Working out what a Flavobacterium surface asks of a nanobody

The target is a CarboxypepD_reg-like domain-containing protein from Flavobacterium, and the sequence shown may be one domain of it. The binder is a nanobody. The structures here are modelled, and the binding outcomes come from interface scores calculated on those models, so nothing below has been measured.

Target sequence: MKKILIVLFLSLSLFSFSQKLKFKKGIVTVDGVEFVKYNEEGFFTSYSTLNDVEFITVLSTSYEERNQAYYSTPNPSKFGIKPTITKSVYTVKFPKLDKELTTNMFRKDLITAVYKNKILNEDGSINEENVDTFISKYNNENLKLKIN

Starting binder sequence: QVQLVESGGGSVQAGGSLRLSCAASGSPLFLYSVGWFRQAPGKEREGVAALITGYGITYYADSVKGRFTVSLDNAKNTVYLQMNSLKPEDTALYYCAAWDNGGDDEIEEEDVDYWGQGTQVTVSA

Folding the sequences together gives this model.
Amino acid sequence: MKKILIVLFLSLSLFSFSQKLKFKKGIVTVDGVEFVKYNEEGFFTSYSTLNDVEFITVLSTSYEERNQAYYSTPNPSKFGIKPTITKSVYTVKFPKLDKELTTNMFRKDLITAVYKNKILNEDGSINEENVDTFISKYNNENLKLKIN
Amino acid sequence: QVQLVESGGGSVQAGGSLRLSCAASGSPLFLYSVGWFRQAPGKEREGVAALITGYGITYYADSVKGRFTVSLDNAKNTVYLQMNSLKPEDTALYYCAAWDNGGDDEIEEEDVDYWGQGTQVTVSA
């Protein structure tokens, strides 16, 4: 097994050692056990229970942010440095509950948080109290302002 | 699903420049971390440059810092590697890759979600 460092050279370690998520062929597994289904089409992703009940939708958007490196580097275009950086923002909805949050948690980060916070009960139904707690914990109002 | 297609490889003399392109279809690349890996004959594949798009962070191998630049053009759904001041030791097969930035500080090669086919870069002395 080859190790390829995502940050290319032992960048600062994150605490990501409890679950291994894999996204393959429309199914997300957690430590090899099927958890939820997903469907990705352009900027839109849906997540469903294994019984095909949709419980999360994600709309992906972007915004531009000033690239400080551009303004602090002499002759930045010579180095391919652009004046803006594109950043992603996700509007996560629980359509059956008419509730939402805005976050920058990417696919694996989002679904890891869903798993850890027990959004789905053991029988596959949605846990509404845990959804409320999840939204309170992860909603980012500053990100919401970037896309309005 | 995302498909990745590299182009722009070729032969160049030391000190020259090349720009590699990786065009994506299926989903917008800005939803993923994207980057470039390379493999010289008889060596293990190594990371060259990465763009962690959700965080706006770039990373470079020490051997290419100051010479290579990774960037993303959202309108063309294309990631680039600008390679300047090329050296013979930069000779390799260059691969485009896309992966989910799921919070891991280390990525196994098996955890890359999408690979391109590779494009050859040859730098002569």

Residues are numbered straight along each chain, not by an antibody scheme. In the starting model, the binder's CDR1 lies over target residues G42, F43 and S60 and reaches the loop at F106 and R107. CDR3 runs along the target's first few residues and also meets R107 and K108. The site is therefore mixed: greasy patches such as F43 and F106 sit beside a cluster of positive charge from K20, K22, R107 and K108. Each step below changes the best design so far, and each question can be guessed at before reading on.

What happens to affinity for the target when S33->D in CDR1 and Y114->R in CDR3 are introduced together? Affinity is predicted to fall, so the starting design stays the best so far. S33 has no steady contact with the target, and Y114 only brushes the target's E40. The model cannot place either new side chain reliably. An arginine could in principle suit E40, so these contacts don't explain the drop, and the pair can't be separated.

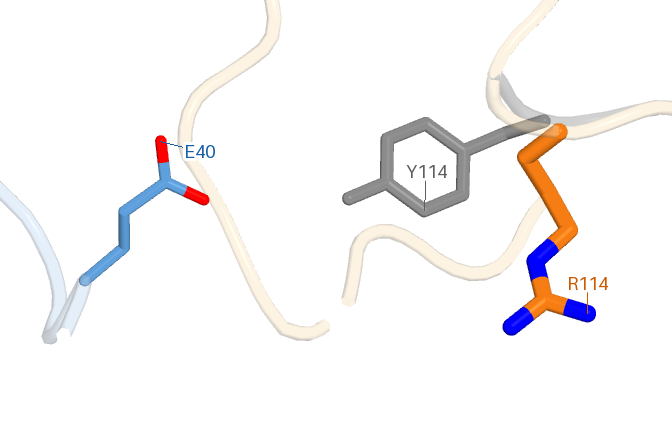
Close-up of Y114->R laid onto the earlier pose, with the old side chain gray, the new one orange and the target's E40 blue. Dashes in these pictures mark polar contacts in a single prediction; the discussion ignores those that don't recur across predictions.

Does E109->V, in CDR3, improve binding, or is it a liability? It is a predicted liability, and the starting design is kept. E109 lies against the target's K2 and pairs with it backbone to backbone. Valine's own position is left uncertain by the model. A likely reason is that valine gives up a negative charge beside a lysine. This mutation is tested alone, so the loss belongs to it.

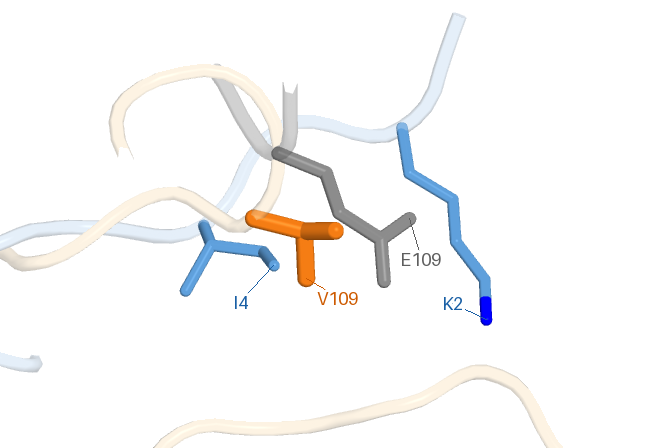
Close-up of E109->V laid onto the earlier pose, with the target's K2 and I4.

Predict the direction in which P28->T in CDR1 and I52->L in CDR2 shift affinity for the target. Downward; affinity likely drops, and the best design so far is unchanged. P28 rests on the target's G42 and F43, while I52 sits against its I6. Neither replacement gets a dependable position. Threonine is more polar than proline, which may suit F43 less well, but I52->L changes at the same time and could share the blame.

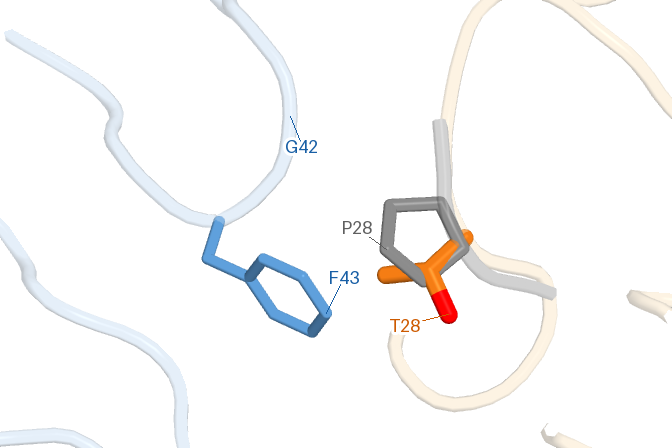
Close-up of P28->T laid onto the earlier pose, with the target's G42 and F43.

What happens to affinity when S27->L in CDR1 joins D100->E and D111->Y in CDR3? It is expected to fall, and the starting design carries on. S27 only grazes the target's G42. D100 does more: it forms a salt bridge with R107, hydrogen-bonds to the backbone of K108 and touches F106. D111 forms salt bridges with K20 and K22. The new contacts can't be read with confidence, but tyrosine has no negative charge to offer those two lysines, a plausible part of the loss.

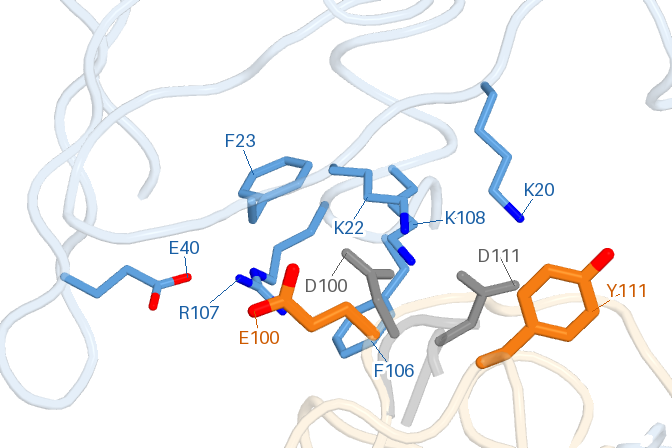
Close-up of D100->E and D111->Y laid onto the earlier pose, with the target's K20, K22, F23, E40, F106, R107 and K108.

Do P28->D in CDR1, Y59->R in CDR2 and E106->I in CDR3 improve binding, or are they a liability? Together they are a predicted liability, and they are not kept. P28 covers G42 and F43, Y59 leans on the target's V7, and E106 lies along K3 and L5. The variant's contacts are unresolved. Two of the changes put a charged side chain where an uncharged one had met greasy target residues, which probably costs something, though no single mutation can be singled out.

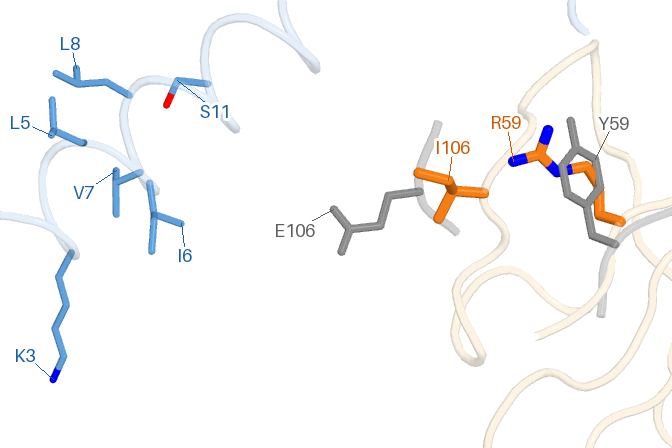
Close-up of E106->I and Y59->R, with the target's K3, L5, I6, V7, L8 and S11.

Predict the direction in which Y59->F in CDR2, with D100->E and D105->N in CDR3, shifts affinity. Downward; affinity likely drops, and the starting design still leads. Y59 touches V7, D105 makes only passing contact with I6, V7 and L14, and D100 holds R107 and K108 as before. Glutamate keeps the charge of aspartate but is longer, so it may not fit the same spot. That is only a guess, since the model gives no firm placement and three changes are mixed.

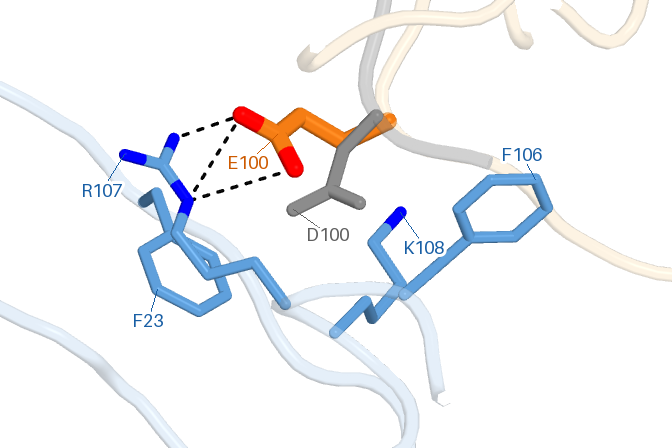
Close-up of D100->E, with the target's F23, F106, R107 and K108.

What happens to affinity when S27->R in CDR1 and N101->P in CDR3 are introduced? Affinity is predicted to rise by a large margin, and this pair becomes the best design so far. S27 had merely brushed G42. R27 forms a salt bridge with the target's E40 and hydrogen-bonds to T45 and to the backbone of G42 and F44, despite sitting near the like-charged R107. P101 now rests on F106, which N101 had barely met. Y32 and E108 lose some contact. Opposite charge at E40 is a likely contributor, but the pair's gain can't yet be divided.

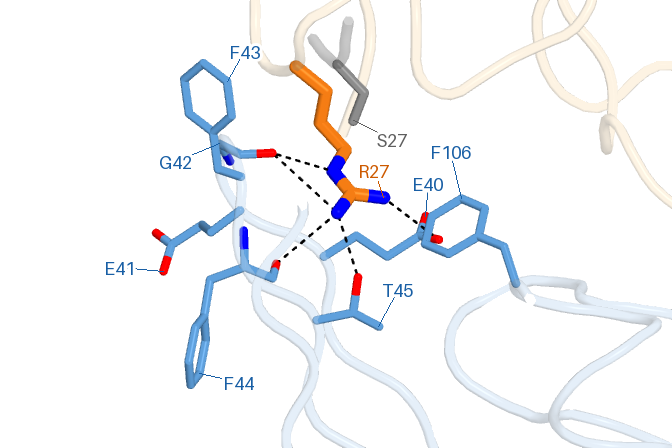
Close-up of S27->R, with the target's E40, E41, G42, F43, F44, T45 and F106.

Do R27->K in CDR1, plus G103->N and V112->E in CDR3, improve binding, or are they a liability? They are a large predicted liability, and the design with R27 and P101 is retained. R27 has its salt bridge and hydrogen bonds around E40, G103 makes a backbone hydrogen bond to the target's D109, and V112 has no steady contact. Lysine is also positive, but it has fewer groups for hydrogen bonding than arginine, which may matter here. The new interface is unclear and the three effects are entangled.

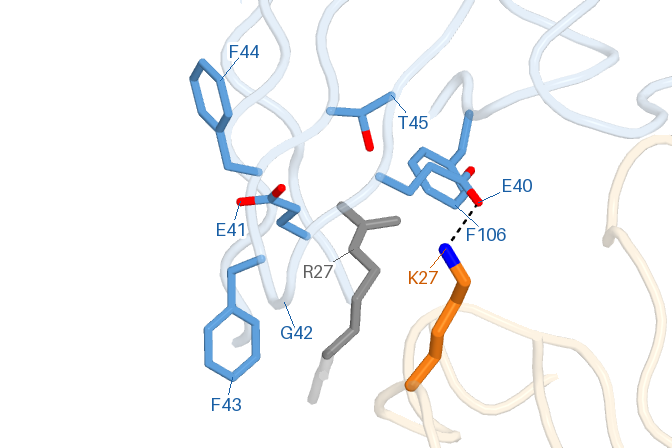
Close-up of R27->K, with the target's E40, E41, G42, F43, F44, T45 and F106.

Predict the direction in which P28->I and Y32->D in CDR1, with D111->W in CDR3, shift affinity. Downward, and by a lot; affinity likely drops, so nothing is carried forward. In this pose P28 sits on F43, Y32 only skims E40, and D111 forms a salt bridge with K20. Tryptophan cannot replace that charge pairing, and Y32->D puts a negative group near the negative E40. Charge may therefore explain part of the fall, but the variant's contacts are not settled.

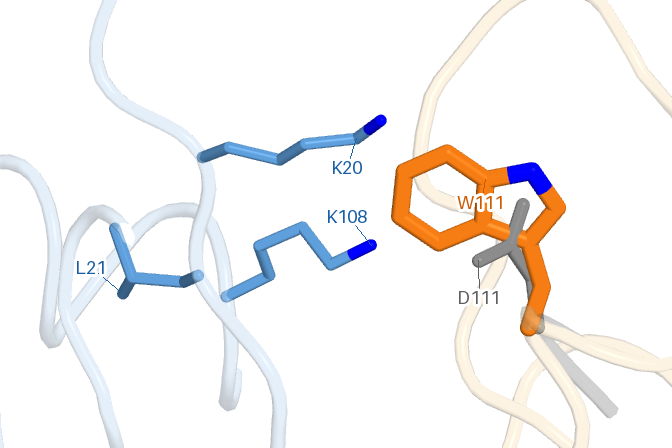
Close-up of D111->W, with the target's K20, L21 and K108.

What happens to affinity when G54->R is introduced in CDR2? Affinity is predicted to rise, and R54 joins R27 and P101 in the best design so far. G54 had only glancing contact with the target's T86 and K87. R54 forms a salt bridge with D109, and its backbone hydrogen-bonds to K87. The pose also shifts: T58 and Y60 pick up contacts with F79, while F30 gives up some of its own. A positive side chain meeting a negative one is the simplest reading, and the gain belongs to this mutation alone.

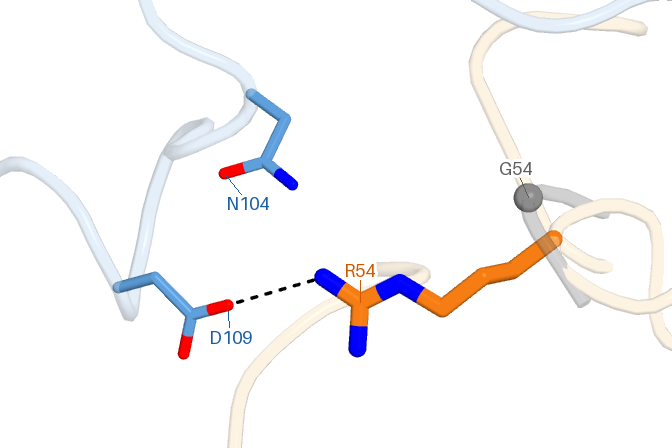
Close-up of G54->R, with the target's N104 and D109.

Do Y32->F in CDR1, I57->L in CDR2 and D113->R in CDR3 improve binding, or are they a liability? The set is a predicted liability and is dropped. Y32 had touched R107, and F32 has no steady contact. L57 newly reaches the target's L10. D113 had a salt bridge with R107; R113 pairs with E40 instead but sits close to R107, and that crowding of positive charge is a likely cost. R27 also loses some of its hold on G42 and F44. The three changes remain unseparated.

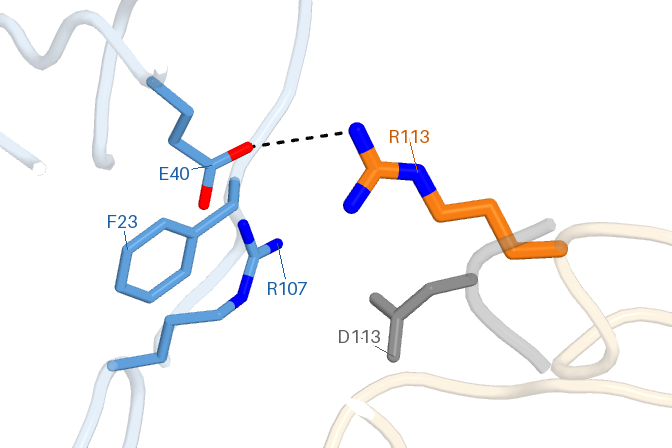
Close-up of D113->R, with the target's F23, E40 and R107.

Predict the direction in which L31->R in CDR1, Y55->F in CDR2 and E110->D in CDR3 shift affinity. Sharply downward; affinity likely drops, and the best design so far stands. On paper R31 looks busy: it gains a salt bridge with E40 and hydrogen bonds to T45, S60 and the backbone of G42. F55 meets N104. Yet E110 had a salt bridge with the target's K22, and D110, one carbon shorter, has no steady contact. That lost reach may count, but the contacts alone don't account for so large a fall.

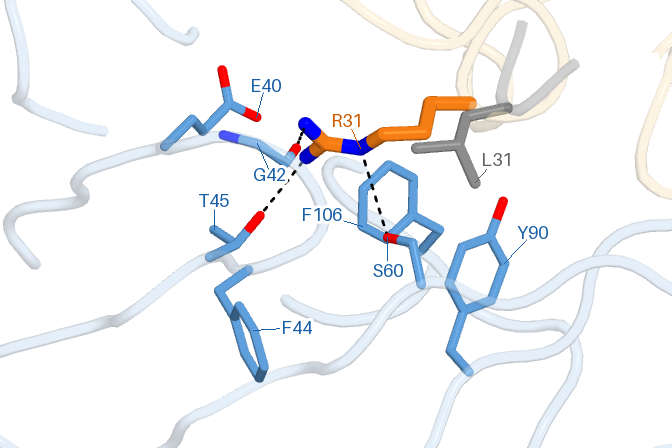
Close-up of L31->R, with the target's E40, G42, F44, T45, S60, Y90 and F106.

What happens to affinity when P28->T in CDR1, I52->K in CDR2 and D100->W in CDR3 are combined? It is predicted to fall heavily, and the combination is left behind. P28 covers G42 and F43, I52 lies on the target's L5, and D100 is bound to R107 and K108. No reliable contacts can be given for the replacements. Tryptophan removes the negative charge facing two positive residues, a probable share of the loss, though the other two mutations may add to it.

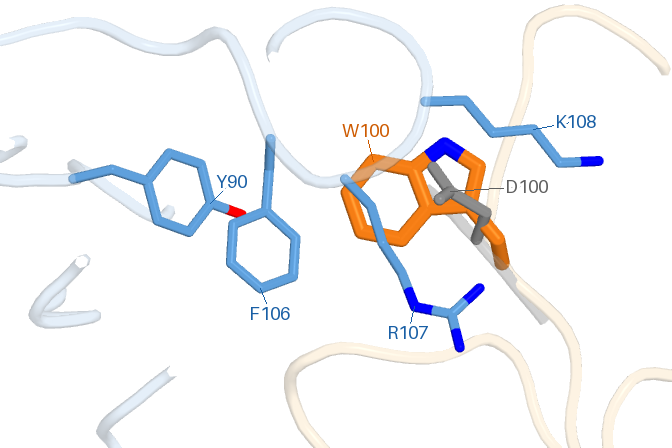
Close-up of D100->W, with the target's Y90, F106, R107 and K108.

Do G56->F in CDR2, with I107->K and E108->D in CDR3, improve binding, or are they a liability? They are a predicted liability, so the best design so far is untouched. G56 had a backbone hydrogen bond to the target's N67; F56 leans on I85 and K87 instead. K107 lands near the like-charged K108, which probably repels it. E108 had little contact, and D108 has none that is steady. R54 also loses its backbone hydrogen bond to K87. Again, the set can't be split.

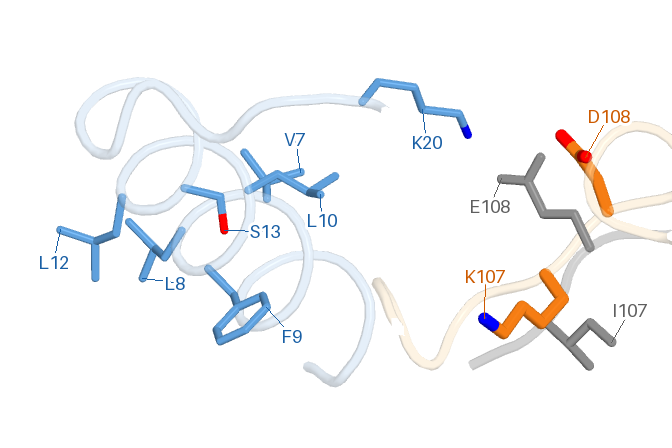
Close-up of E108->D and I107->K, with the target's V7, L8, F9, L10, L12, S13 and K20.

Predict the direction in which R27->Y, in CDR1, shifts affinity for the target. Downward; affinity likely drops, and R27 stays. Tyrosine is hardly idle: it touches E40, E41, G42 and F106 and still hydrogen-bonds to T45. What it lacks is the positive charge that paired with E40, the likeliest reason for the fall. Elsewhere Y32 gains hydrogen bonds to E40 and R107, while R54 and T58 each lose one. With only one mutation made, the result speaks directly for arginine over tyrosine.

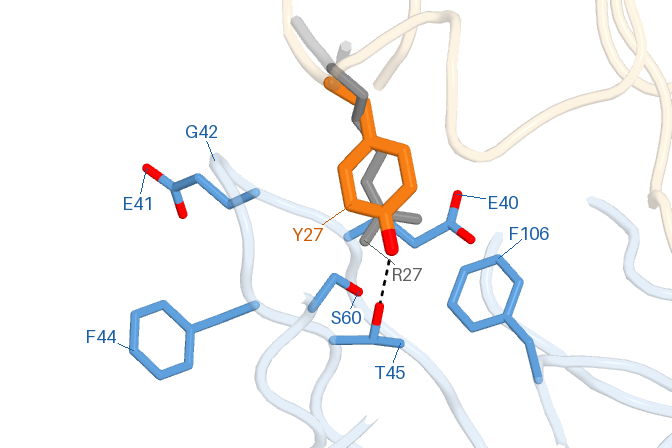
Close-up of R27->Y, with the target's E40, E41, G42, F44, T45, S60 and F106.

What happens to affinity when P101->I is introduced in CDR3? Affinity is predicted to fall by a large margin, and P101 is kept. Proline rests on the target's F106, but isoleucine, though also greasy, finds no steady contact. R54 and T58 lose hydrogen bonds as the pose moves. Greasiness alone is evidently not enough in this model; proline's stiffness may help hold the loop in place. This mutation, too, stands alone.

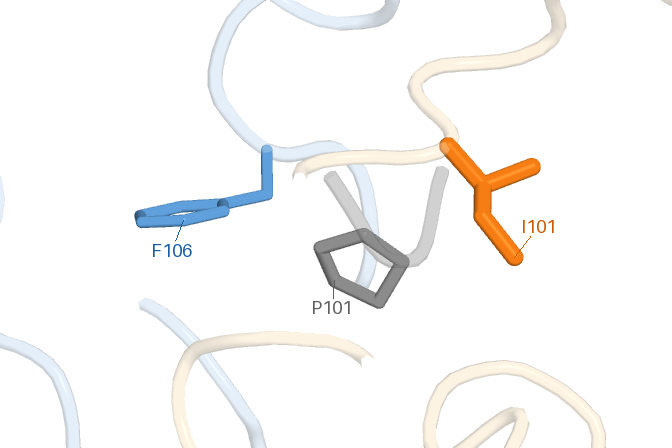
Close-up of P101->I, with the target's F106.

Do S33->D in CDR1, plus Y55->L and T58->P in CDR2, improve binding, or are they a liability? They improve it, by prediction, and all three enter the best design so far. Position 33 has no steady contact before or after, and position 55 only grazes N67 and I85 either way. T58 gives up its hydrogen bond to the backbone of F79, and P58 rests on the target's I81, a sensible match of greasy surfaces. Y32 and D100 regain F106, and D113 adds a salt bridge with K108, while R27 and L31 lose a little. Which mutation deserves the credit is unknown.

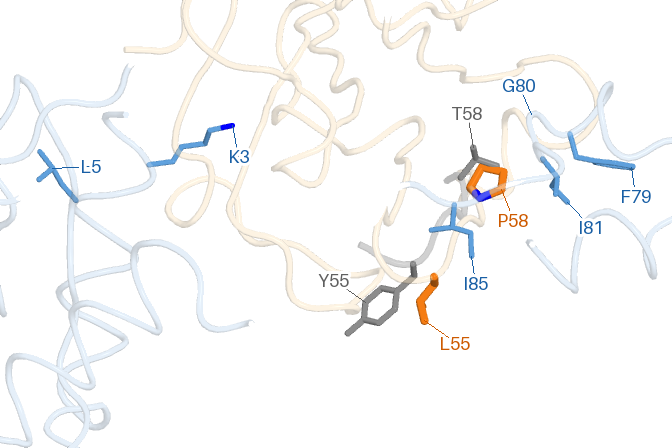
Close-up of T58->P and Y55->L, with the target's K3, L5, F79, G80, I81 and I85.

That design is the overall best, predicted to bind far better than the start. It carries S27->R, S33->D, G54->R, Y55->L, T58->P and N101->P.

Final binder sequence: QVQLVESGGGSVQAGGSLRLSCAASGRPLFLYDVGWFRQAPGKEREGVAALITRLGIPYYADSVKGRFTVSLDNAKNTVYLQMNSLKPEDTALYYCAAWDPGGDDEIEEEDVDYWGQGTQVTVSA

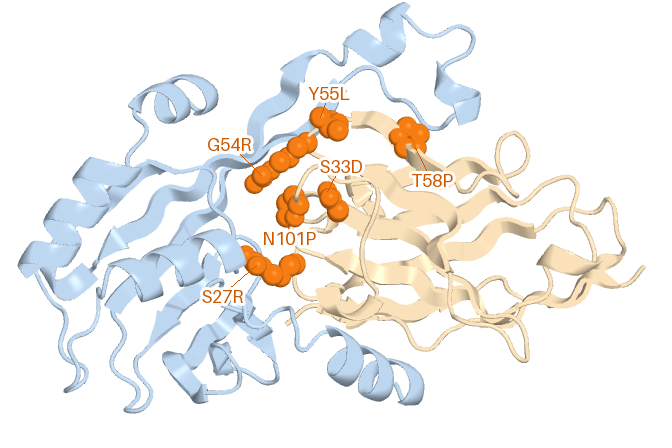
The whole final complex, target pale blue and binder pale orange, with the side chains that differ from the start shown as orange spheres.

What does this target want from a binder? The predictions favor arginine at position 27, where it pairs with E40; tyrosine does worse by itself, and lysine appears only in a losing set. They favor proline at 101 against F106, with isoleucine clearly poorer. Arginine at 54 helps when added alone, although in the final model it hydrogen-bonds to the backbone of N104 and its salt bridge with D109 is no longer seen.

Acids suit the positive patch: D100 and D113 at R107 and K108, and D111 at K20. Replacing any of them always coincided with a loss, even when D100 became glutamate, but never in isolation. P28, over G42 and F43, follows the same pattern with threonine, aspartate and isoleucine. E109->V hurt alone in the starting pose, yet E109 has no listed contact in the final one, so that lesson may not carry over.

Proline at 58 looks promising against I81, but it arrived in company. S33->D appears in both a losing and a winning set, so it teaches little by itself. What to avoid, on these predictions, is removing negative charge near K20, R107 and K108, adding positive charge there without a partner such as E40, and judging a mutation by its new contacts alone: L31->R gained several in a set that fell badly.